# Designing a minibinder against a bacterial DUF5615 domain-containing protein

Target sequence: MKVYLDDDMDSNVLIGLLEKAGHKVVSPRAAGTRGQTDENHLRYAAEQGFVLLTANAVDFIELHQQWMSRRETHHGILIVYRENNPVQDMTLQEIAQAITRVERSGLGLENSYQNLNFWRGGGQA

Starting binder, a 64-residue minibinder: SEIIKLAIEFQEEQMEKFYKIYKKAKKKSGSGSSSKKFKKKLKALFQKIFRKFFKKFKKLLKEQ

Folding the sequences together gives this model.
């Protein structure tokens, strides 16, 4: 999967895990988009053919709804929801595994968003 | 892949419920209400709704 990271997901550890799993990853540091608006991040991802990964659920859900109402398109948004609880929150390894599960499922991501927490380790459920 | 379809359905229902409540809250406070306090309340609301739906989803997975 081609994954563009939002600023809040820009972690060298996560990038390494995603690349190890066979994903193509672009960070805001690499793209020169660091510190830009949420809409500029989504626009970069849409223009470059990337799925956007973010932990900023509320802002990107709102932005997605605005884009759909304006008939603007994107290649998908993957949301990591964090409860500020390390026992409950996905680790970076679990995030990379969830992304791989989404890819392997064959689910179409165009003009949609997915909450990665529902894709966390099937064996733990 | 019925488990995958179920995950998608729960996620969509959770997001739709959040969006309906968000629209009402945004309408009351006006479109210019982008205050840090308003956003904090929305994040708490999203957390509450997510926990409810995710708990239901995990329960259904165990019934598998």
């Amino acid at each position: 999967m081609k994954v563009y990271l939002d600023d809040d997901m820009d972690s060298n550890v996560l990038i390494g895990l995603l690349e190890k799993a066979g994903h193509k990853v672009v960070s805001p540091r690499a793209a020169g988009t660091r510190g830009q608006t949420d809409e500029n991040h989504l626009r970069y991802a849409a223009e470059q053919g990337f799925v956007l990964l973010t932990a900023n659920a509320v802002d990107f859900i709102e932005l997605h709804q605005q884009w759909m109402s304006r008939r603007e398109t994107h290649h998908g948004i993957l949301i990591v929801y964090r409860e500020n609880n390390p026992v409950q929150d996905m680790t970076l390894q679990e995030i990379a595994q969830a992304i791989t599960r989404v890819e392997r499922s064959g689910l179409g991501l165009e003009n949609s968003y997915q909450n990665l927490n529902f894709w966390r380790g099937g064996g733990q459920a | 892949s019925e488990i995958i379809k179920l995950a998608i359905e729960f996620q969509e229902e959770q997001m739709e419920k959040f969006y309906k409540i968000y629209k009402k809250a945004k309408k009351k406070s006006g479109s210019g209400s982008s205050s840090k306090k308003f956003k904090k309340k929305l994040k708490a609301l999203f957390q509450k709704i997510f926990r409810k739906f995710f708990k239901k989803f995990k329960k259904l997975l165990k019934e598998q």

The site on this DUF5615 protein includes a helix bearing Val58, Ile61 and Gln65, loop residues Tyr81 and Glu83, a strand from Tyr113 to Asn115, and helical Phe118 and Trp119. The binder meets it with two helices.

Every structure and shift in binding here is a computer prediction, not a measurement. Each round alters the parent, the leading design at that point.

## Round 1

Problem: Is Gln14→His predicted to make a better or a worse binder?

Solution: A worse one. The binder's Gln14, in the first helix, only grazes the target's Asn115 and Phe118. With histidine, the model cannot place the binder reliably. A rigid ring may fit less easily than a flexible amide, but such light contacts explain little. The parent stays.

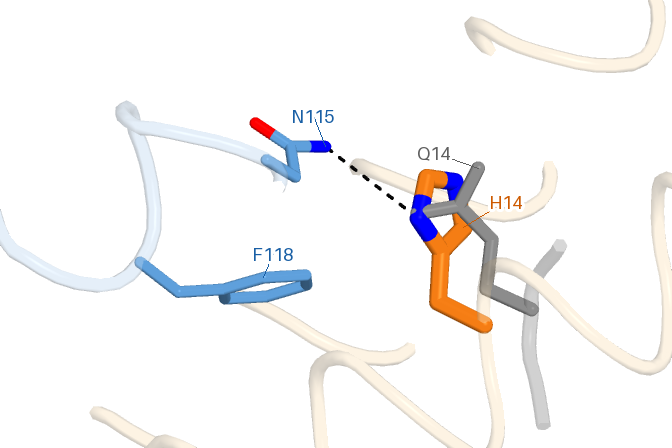
Gln14→His beside the target's Asn115 and Phe118, with the old side chain in gray, the new one in orange and target residues in blue. Each close-up shows one of several predicted models, with close polar atoms joined by dashes; some don't hold up in repeat predictions, and the text doesn't count them.

## Round 2

Problem: Up, down or flat: predicted binding after Lys20→Thr/Phe54→Met?

Solution: Up, by a lot. Binder position 20, in the first helix, has no lasting contact with either side chain. In the second helix, Met54 rests against the target's Asn117 and Phe118, as phenylalanine did. Flexible methionine may settle there more comfortably, though the contacts neither show why nor separate the changes. Both carry forward.

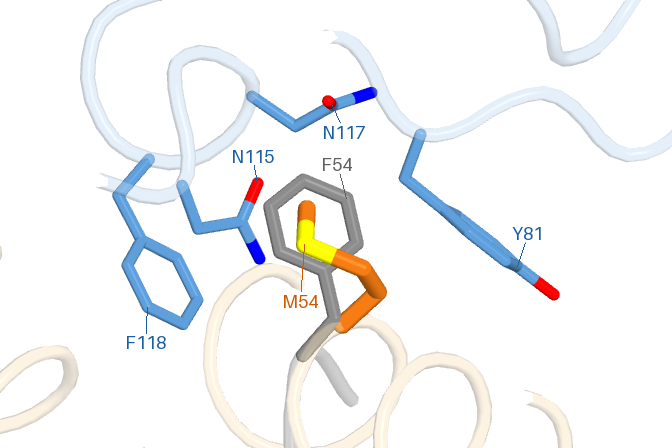
Phe54→Met among the target's Tyr81, Asn115, Asn117 and Phe118.

## Round 3

Problem: Which way does Gln11→Asn/Tyr19→Thr push the predicted affinity?

Solution: Up. Both positions lie in the binder's first helix. Asn11 keeps glutamine's hydrogen bonds to the target backbone at Tyr113 and Asn115, stays against Gln114 and Phe118, and adds a hydrogen bond to Gln114. Where Tyr19 brushed the target's Gln65, Thr19 sits against it and hydrogen-bonds to it. Shorter polar side chains seem to suit these partners, though either change could be responsible. Both join the parent.

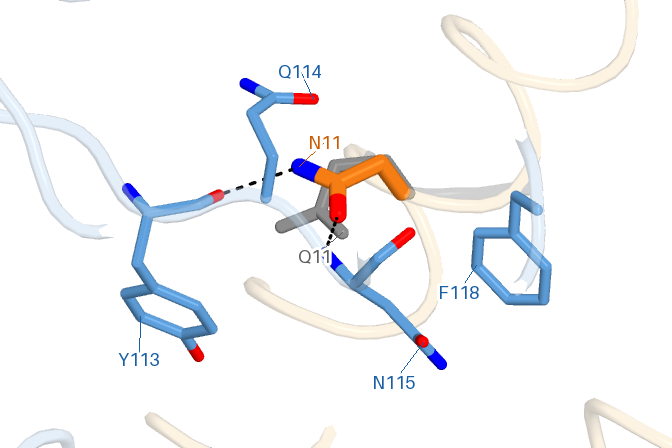
Gln11→Asn with the target's Tyr113, Gln114, Asn115 and Phe118.

## Round 4

Problem: Would the model count Phe10→Gln/Phe46→Thr as a step backward?

Solution: Yes, a large one. In the parent, Phe10 of the first helix leans on the target's Phe118, while Phe46 of the second covers the target's Val58 and Ile61. The variant has no dependable placement. Smaller, polar side chains probably cover these greasy surfaces poorly. Neither change is kept.

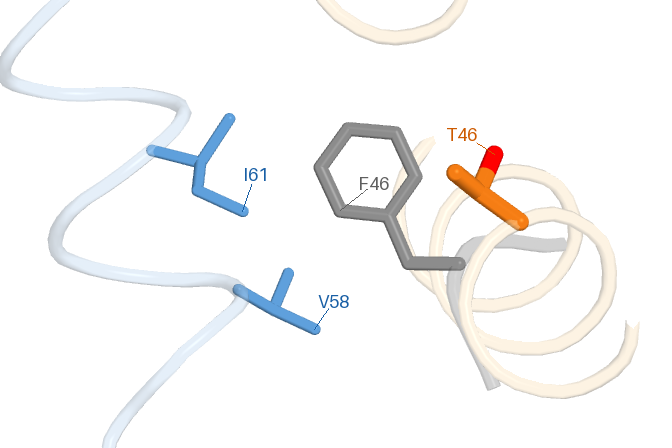
Phe46→Thr, overlaid on the parent's pose, near the target's Val58 and Ile61.

## Round 5

Problem: Assess whether Lys36→Gln/Arg51→Val damages predicted binding.

Solution: It does, severely. In the binder's second helix, Lys36 makes no persistent contact and Arg51 just reaches the target's Tyr81 and Glu83. The variant's position is uncertain. Losing positive charge near acidic Glu83 may matter, as may valine's poor fit in helices, but the slight contacts do not account for so large a drop. The parent stands.

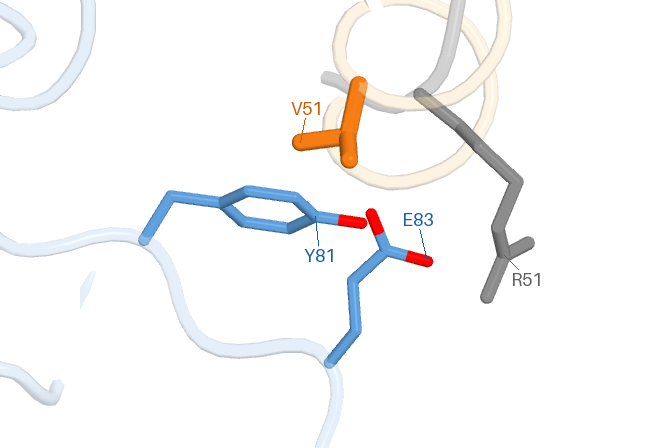
Arg51→Val, superimposed on the parent's pose, by the target's Tyr81 and Glu83.

## Round 6

Problem: True or false: relative to the parent, Phe10→Tyr/Phe50→Leu is predicted to favor binding.

Solution: False; it is expected to disfavor binding strongly. The binder's Phe10 touches the target's Phe118, and Phe50, in the second helix, spans the target's Ala57, Ile61 and Tyr81. No convincing arrangement emerges for the variant. Leucine may be too small to bridge that patch, although the hydroxyl added at position 10 could also cost something. Both are dropped.

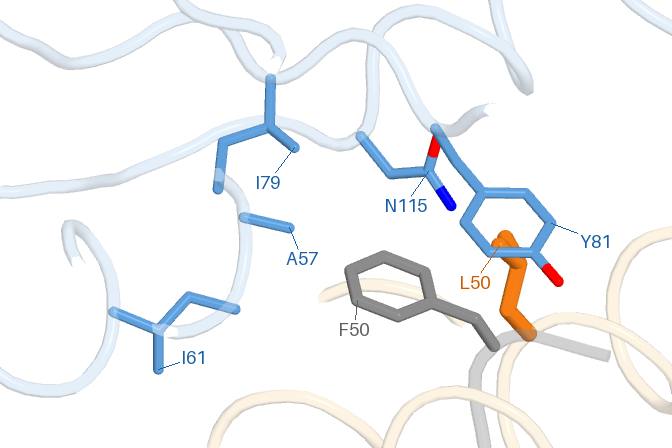
Phe50→Leu, laid over the parent's pose, amid the target's Ala57, Ile61, Ile79, Tyr81 and Asn115.

## Round 7

Problem: Does Gln14→His/Lys43→Tyr give a better or a worse binder in the model?

Solution: A much worse one. In the current parent, Gln14 hydrogen-bonds to the target's Asn115 and touches Phe118. Histidine contacts both but loses the bond. In the binder's second helix, Tyr43 meets the target's Val58 as lysine did. Together with round 1, this suggests that histidine suits position 14 poorly, though tyrosine's share is unknown. The parent remains.

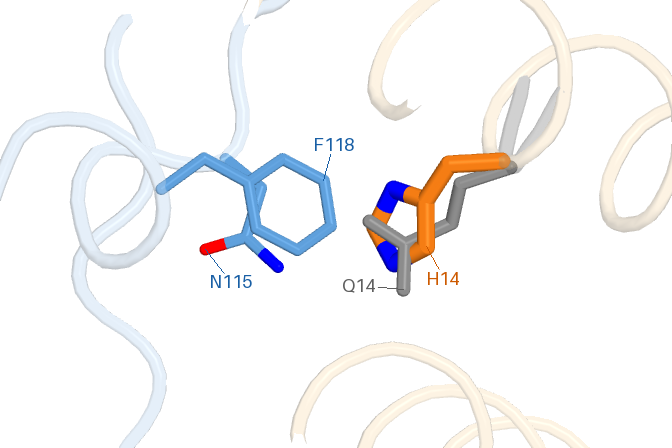
Gln14→His next to the target's Asn115 and Phe118.

## Round 8

Problem: After Ala7→Val/Phe10→Glu, is computed binding up, down or flat?

Solution: Down. In the first helix, Val7 keeps alanine's contacts with the target's Phe118 and Trp119, and Glu10 still meets Phe118. The binder's Asn11 gains contact with the target's Asn115 but loses its hydrogen bond to the Tyr113 backbone. Extra bulk at position 7 may nudge the helix, or a charge may sit badly against the aromatic ring. Neither change survives.

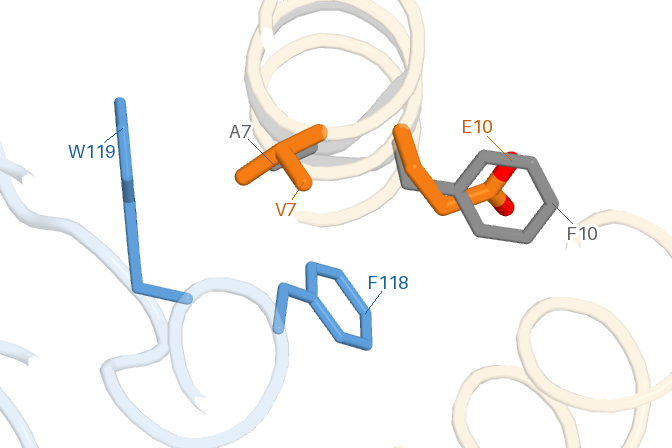
Ala7→Val/Phe10→Glu against the target's Phe118 and Trp119.

## Round 9

Problem: In your opinion, does Phe10→Ala/Phe46→Arg raise or lower the modelled affinity?

Solution: It lowers it sharply. The binder gives up the ring facing the target's Phe118 and the one covering Val58 and Ile61, and the model finds no trustworthy fit. As in round 4, position 46 puts a polar group on a hydrophobic patch, a plausible cause, but again position 10 changes too. The parent is retained.

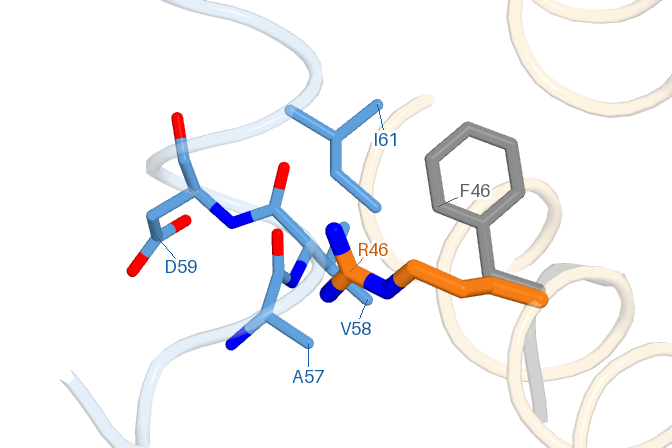
Phe46→Arg, overlaid on the parent's pose, with the target's Ala57, Val58, Asp59 and Ile61.

## Round 10

Problem: Is Phe10→Val expected to set this binder back?

Solution: No, it is a predicted step forward. Valine keeps the contact with the target's Phe118 using a smaller hydrophobic side chain. Elsewhere, the binder's Thr19 lies less closely against the target's Gln65 but retains its hydrogen bond. This lone change shows that the model needs no ring at position 10; perhaps a compact group fits more easily beside Phe118. Val10 enters the parent.

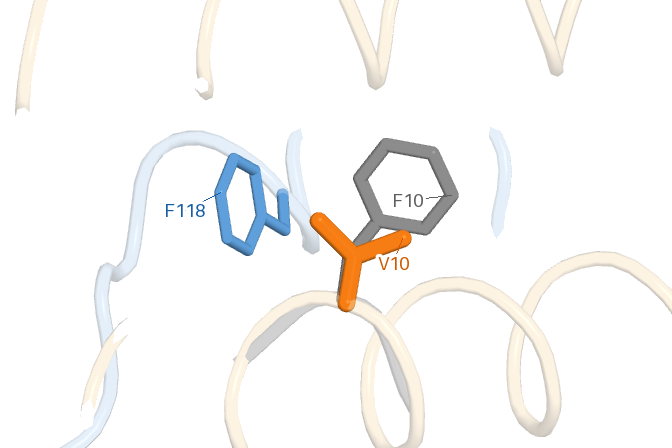
Phe10→Val facing the target's Phe118.

## Round 11

Problem: Judge whether Thr19→Leu/Arg51→Leu harms binding in the model.

Solution: It does, badly. The binder's Thr19 hydrogen-bonds to the target's Gln65, which a leucine side chain cannot do, while Arg51 only skims the target's Tyr81. The variant cannot be positioned with confidence. The missing hydroxyl may be to blame, yet round 5 also falters with a hydrophobic residue at position 51. Both changes are set aside.

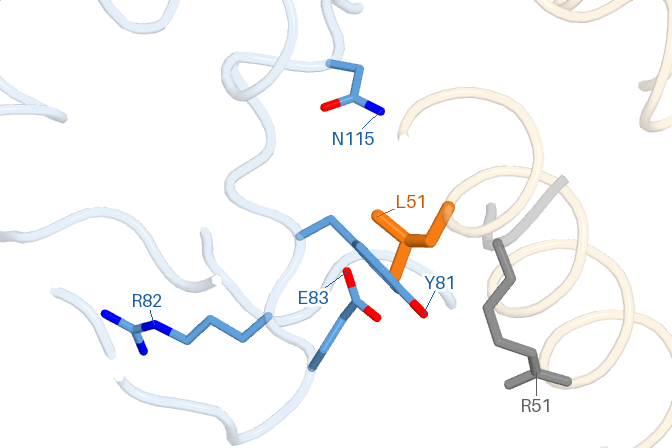
Arg51→Leu, superimposed on the parent's pose, near the target's Tyr81, Arg82, Glu83 and Asn115.

## Round 12

Problem: True or false: Phe18→Tyr/Phe57→Leu favors predicted binding over the parent.

Solution: False; predicted binding falls steeply. In the first helix, Tyr18 keeps phenylalanine's contacts with the target's Ile61 and Tyr113. In the second, Leu57 loses the hold that Phe57 had on the target's Phe118, which the binder's Phe53 now touches. The binder's Phe50 trades the target's Ala57 and Ile61 for Asn117, and its Leu42 moves from Glu62 to Val58. Either change may be unsettling the second helix's hydrophobic fit. The parent stays.

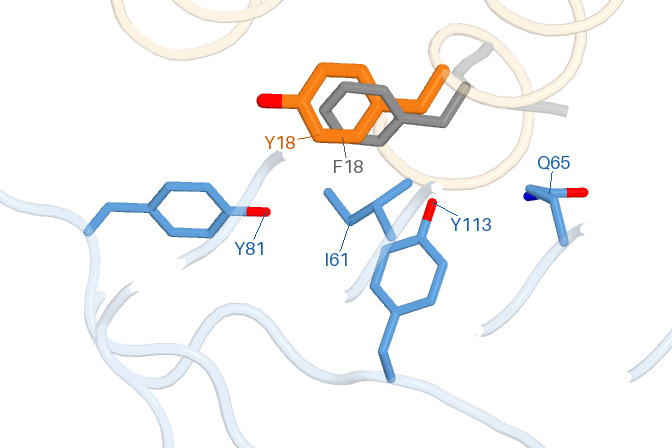
Phe18→Tyr among the target's Ile61, Gln65, Tyr81 and Tyr113.

## Round 13

Problem: Would Met15→Thr/Lys58→Met leave the binder better or worse, as computed?

Solution: Far worse. In the first helix, Met15 lies against the target's Tyr113, whereas Thr15 hydrogen-bonds to it. In the second, Lys58 grazes the target's Glu83 and Gln88, and Met58 grazes Phe118 instead. The binder shifts: its Ile4 and Ile8 leave the target's Trp119, and its Asn11 no longer rests on Gln114. The new hydrogen bonds apparently cannot repay the lost packing. Neither change is adopted.

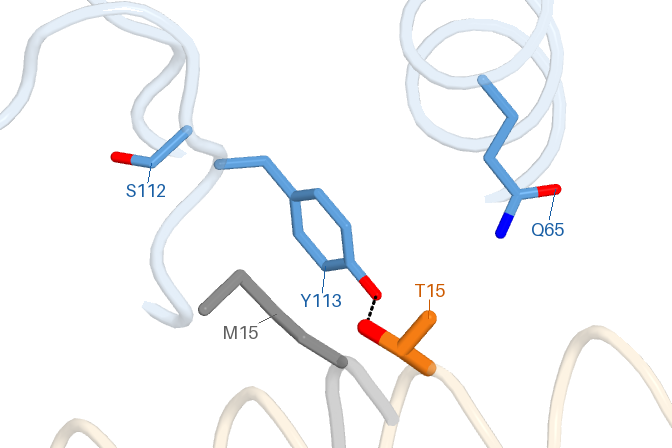
Met15→Thr with the target's Gln65, Ser112 and Tyr113.

## Round 14

Problem: Up, down or flat: expected binding with Ala7→Val/Lys58→Met?

Solution: Far down. The binder's Ala7 nestles against the target's Phe118 and Trp119, while its Lys58 lightly meets Glu83 and Gln88. The model settles on no reliable complex. Crowding at position 7 would agree with round 8, and lost charge at position 58 with round 13, but neither is tested alone. The parent is unchanged.

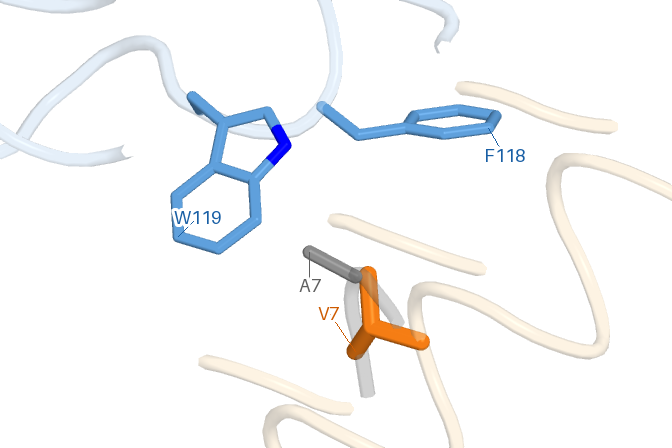
Ala7→Val beside the target's Phe118 and Trp119.

## Round 15

Problem: Do you expect Leu42→Val/Phe50→Tyr to push the computed affinity up or down?

Solution: It goes down, and by a wide margin. In the second helix, Val42 touches the target's Val58, where leucine touched Glu62. Tyr50 keeps the target's Tyr81 but exchanges Ala57 and Ile61 for Glu83. The binder's Arg51 gains a salt bridge to Glu83, while its Met54 loses Tyr81. The hydroxyl may draw the ring off its hydrophobic patch, though Val42 could contribute. Both are discarded.

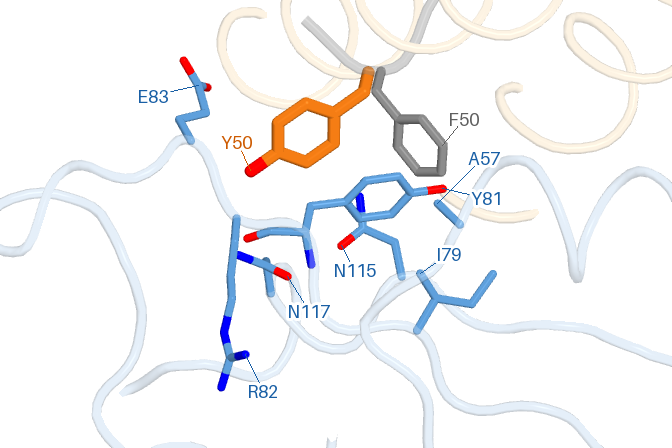
Phe50→Tyr surrounded by the target's Ala57, Ile79, Tyr81, Glu83, Asn115 and Asn117.

## Round 16

Problem: Would Asn11→Thr/Met54→Ala be a step backward in predicted binding?

Solution: Yes, a major one. The binder's Asn11 hydrogen-bonds along the target's Tyr113–Asn115 strand, and its Met54 reaches Tyr81, Asn117 and Phe118. The variant's placement is doubtful. Threonine lacks the amide and alanine lacks the reach, so both helices plausibly lose support. The parent holds.

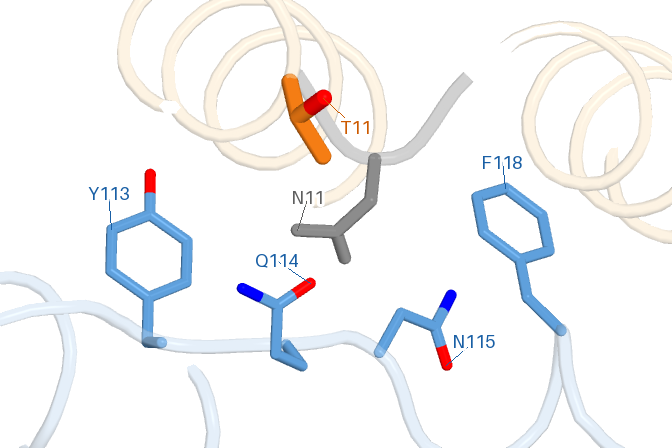
Asn11→Thr with the target's Tyr113, Gln114, Asn115 and Phe118.

## What this target wants

The best design overall comes from round 10 and carries Phe10→Val/Gln11→Asn/Tyr19→Thr/Lys20→Thr/Phe54→Met. It is predicted to bind far better than the start, with a confidently modelled interface.

Final sequence: SEIIKLAIEVNEEQMEKFTTIYKKAKKKSGSGSSSKKFKKKLKALFQKIFRKFMKKFKKLLKEQ

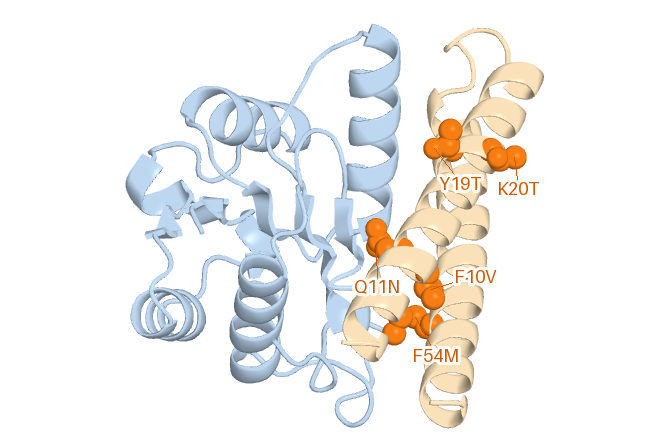
The final complex, with the target in pale blue, the binder in pale orange and side chains that differ from the start as orange spheres.

The predictions favor hydrophobic cover around the target's Phe118 and Trp119, supplied by the binder's Ile4 and Ile8, small Ala7, compact Val10, flexible Met54 and aromatic Phe57. They also favor phenylalanines at binder positions 46 and 50 over the target's Ala57, Val58, Ile61 and Tyr81, with binder Met15 and Phe18 against Tyr113.

The preferred polar contacts come from amides at binder positions 11 and 14, along the target's Tyr113–Asn115 strand, and a small hydroxyl-bearing residue at 19, facing Gln65.

The predictions discourage histidine at binder position 14. Less certainly, since these changes come in pairs, they discourage bulk at 7, polar groups at 46, replacing Phe50, shortening residues 15, 54 or 57, and making Arg51 or Lys58 hydrophobic. In these models, a new hydrogen bond or salt bridge does not rescue a design that gives up hydrophobic packing.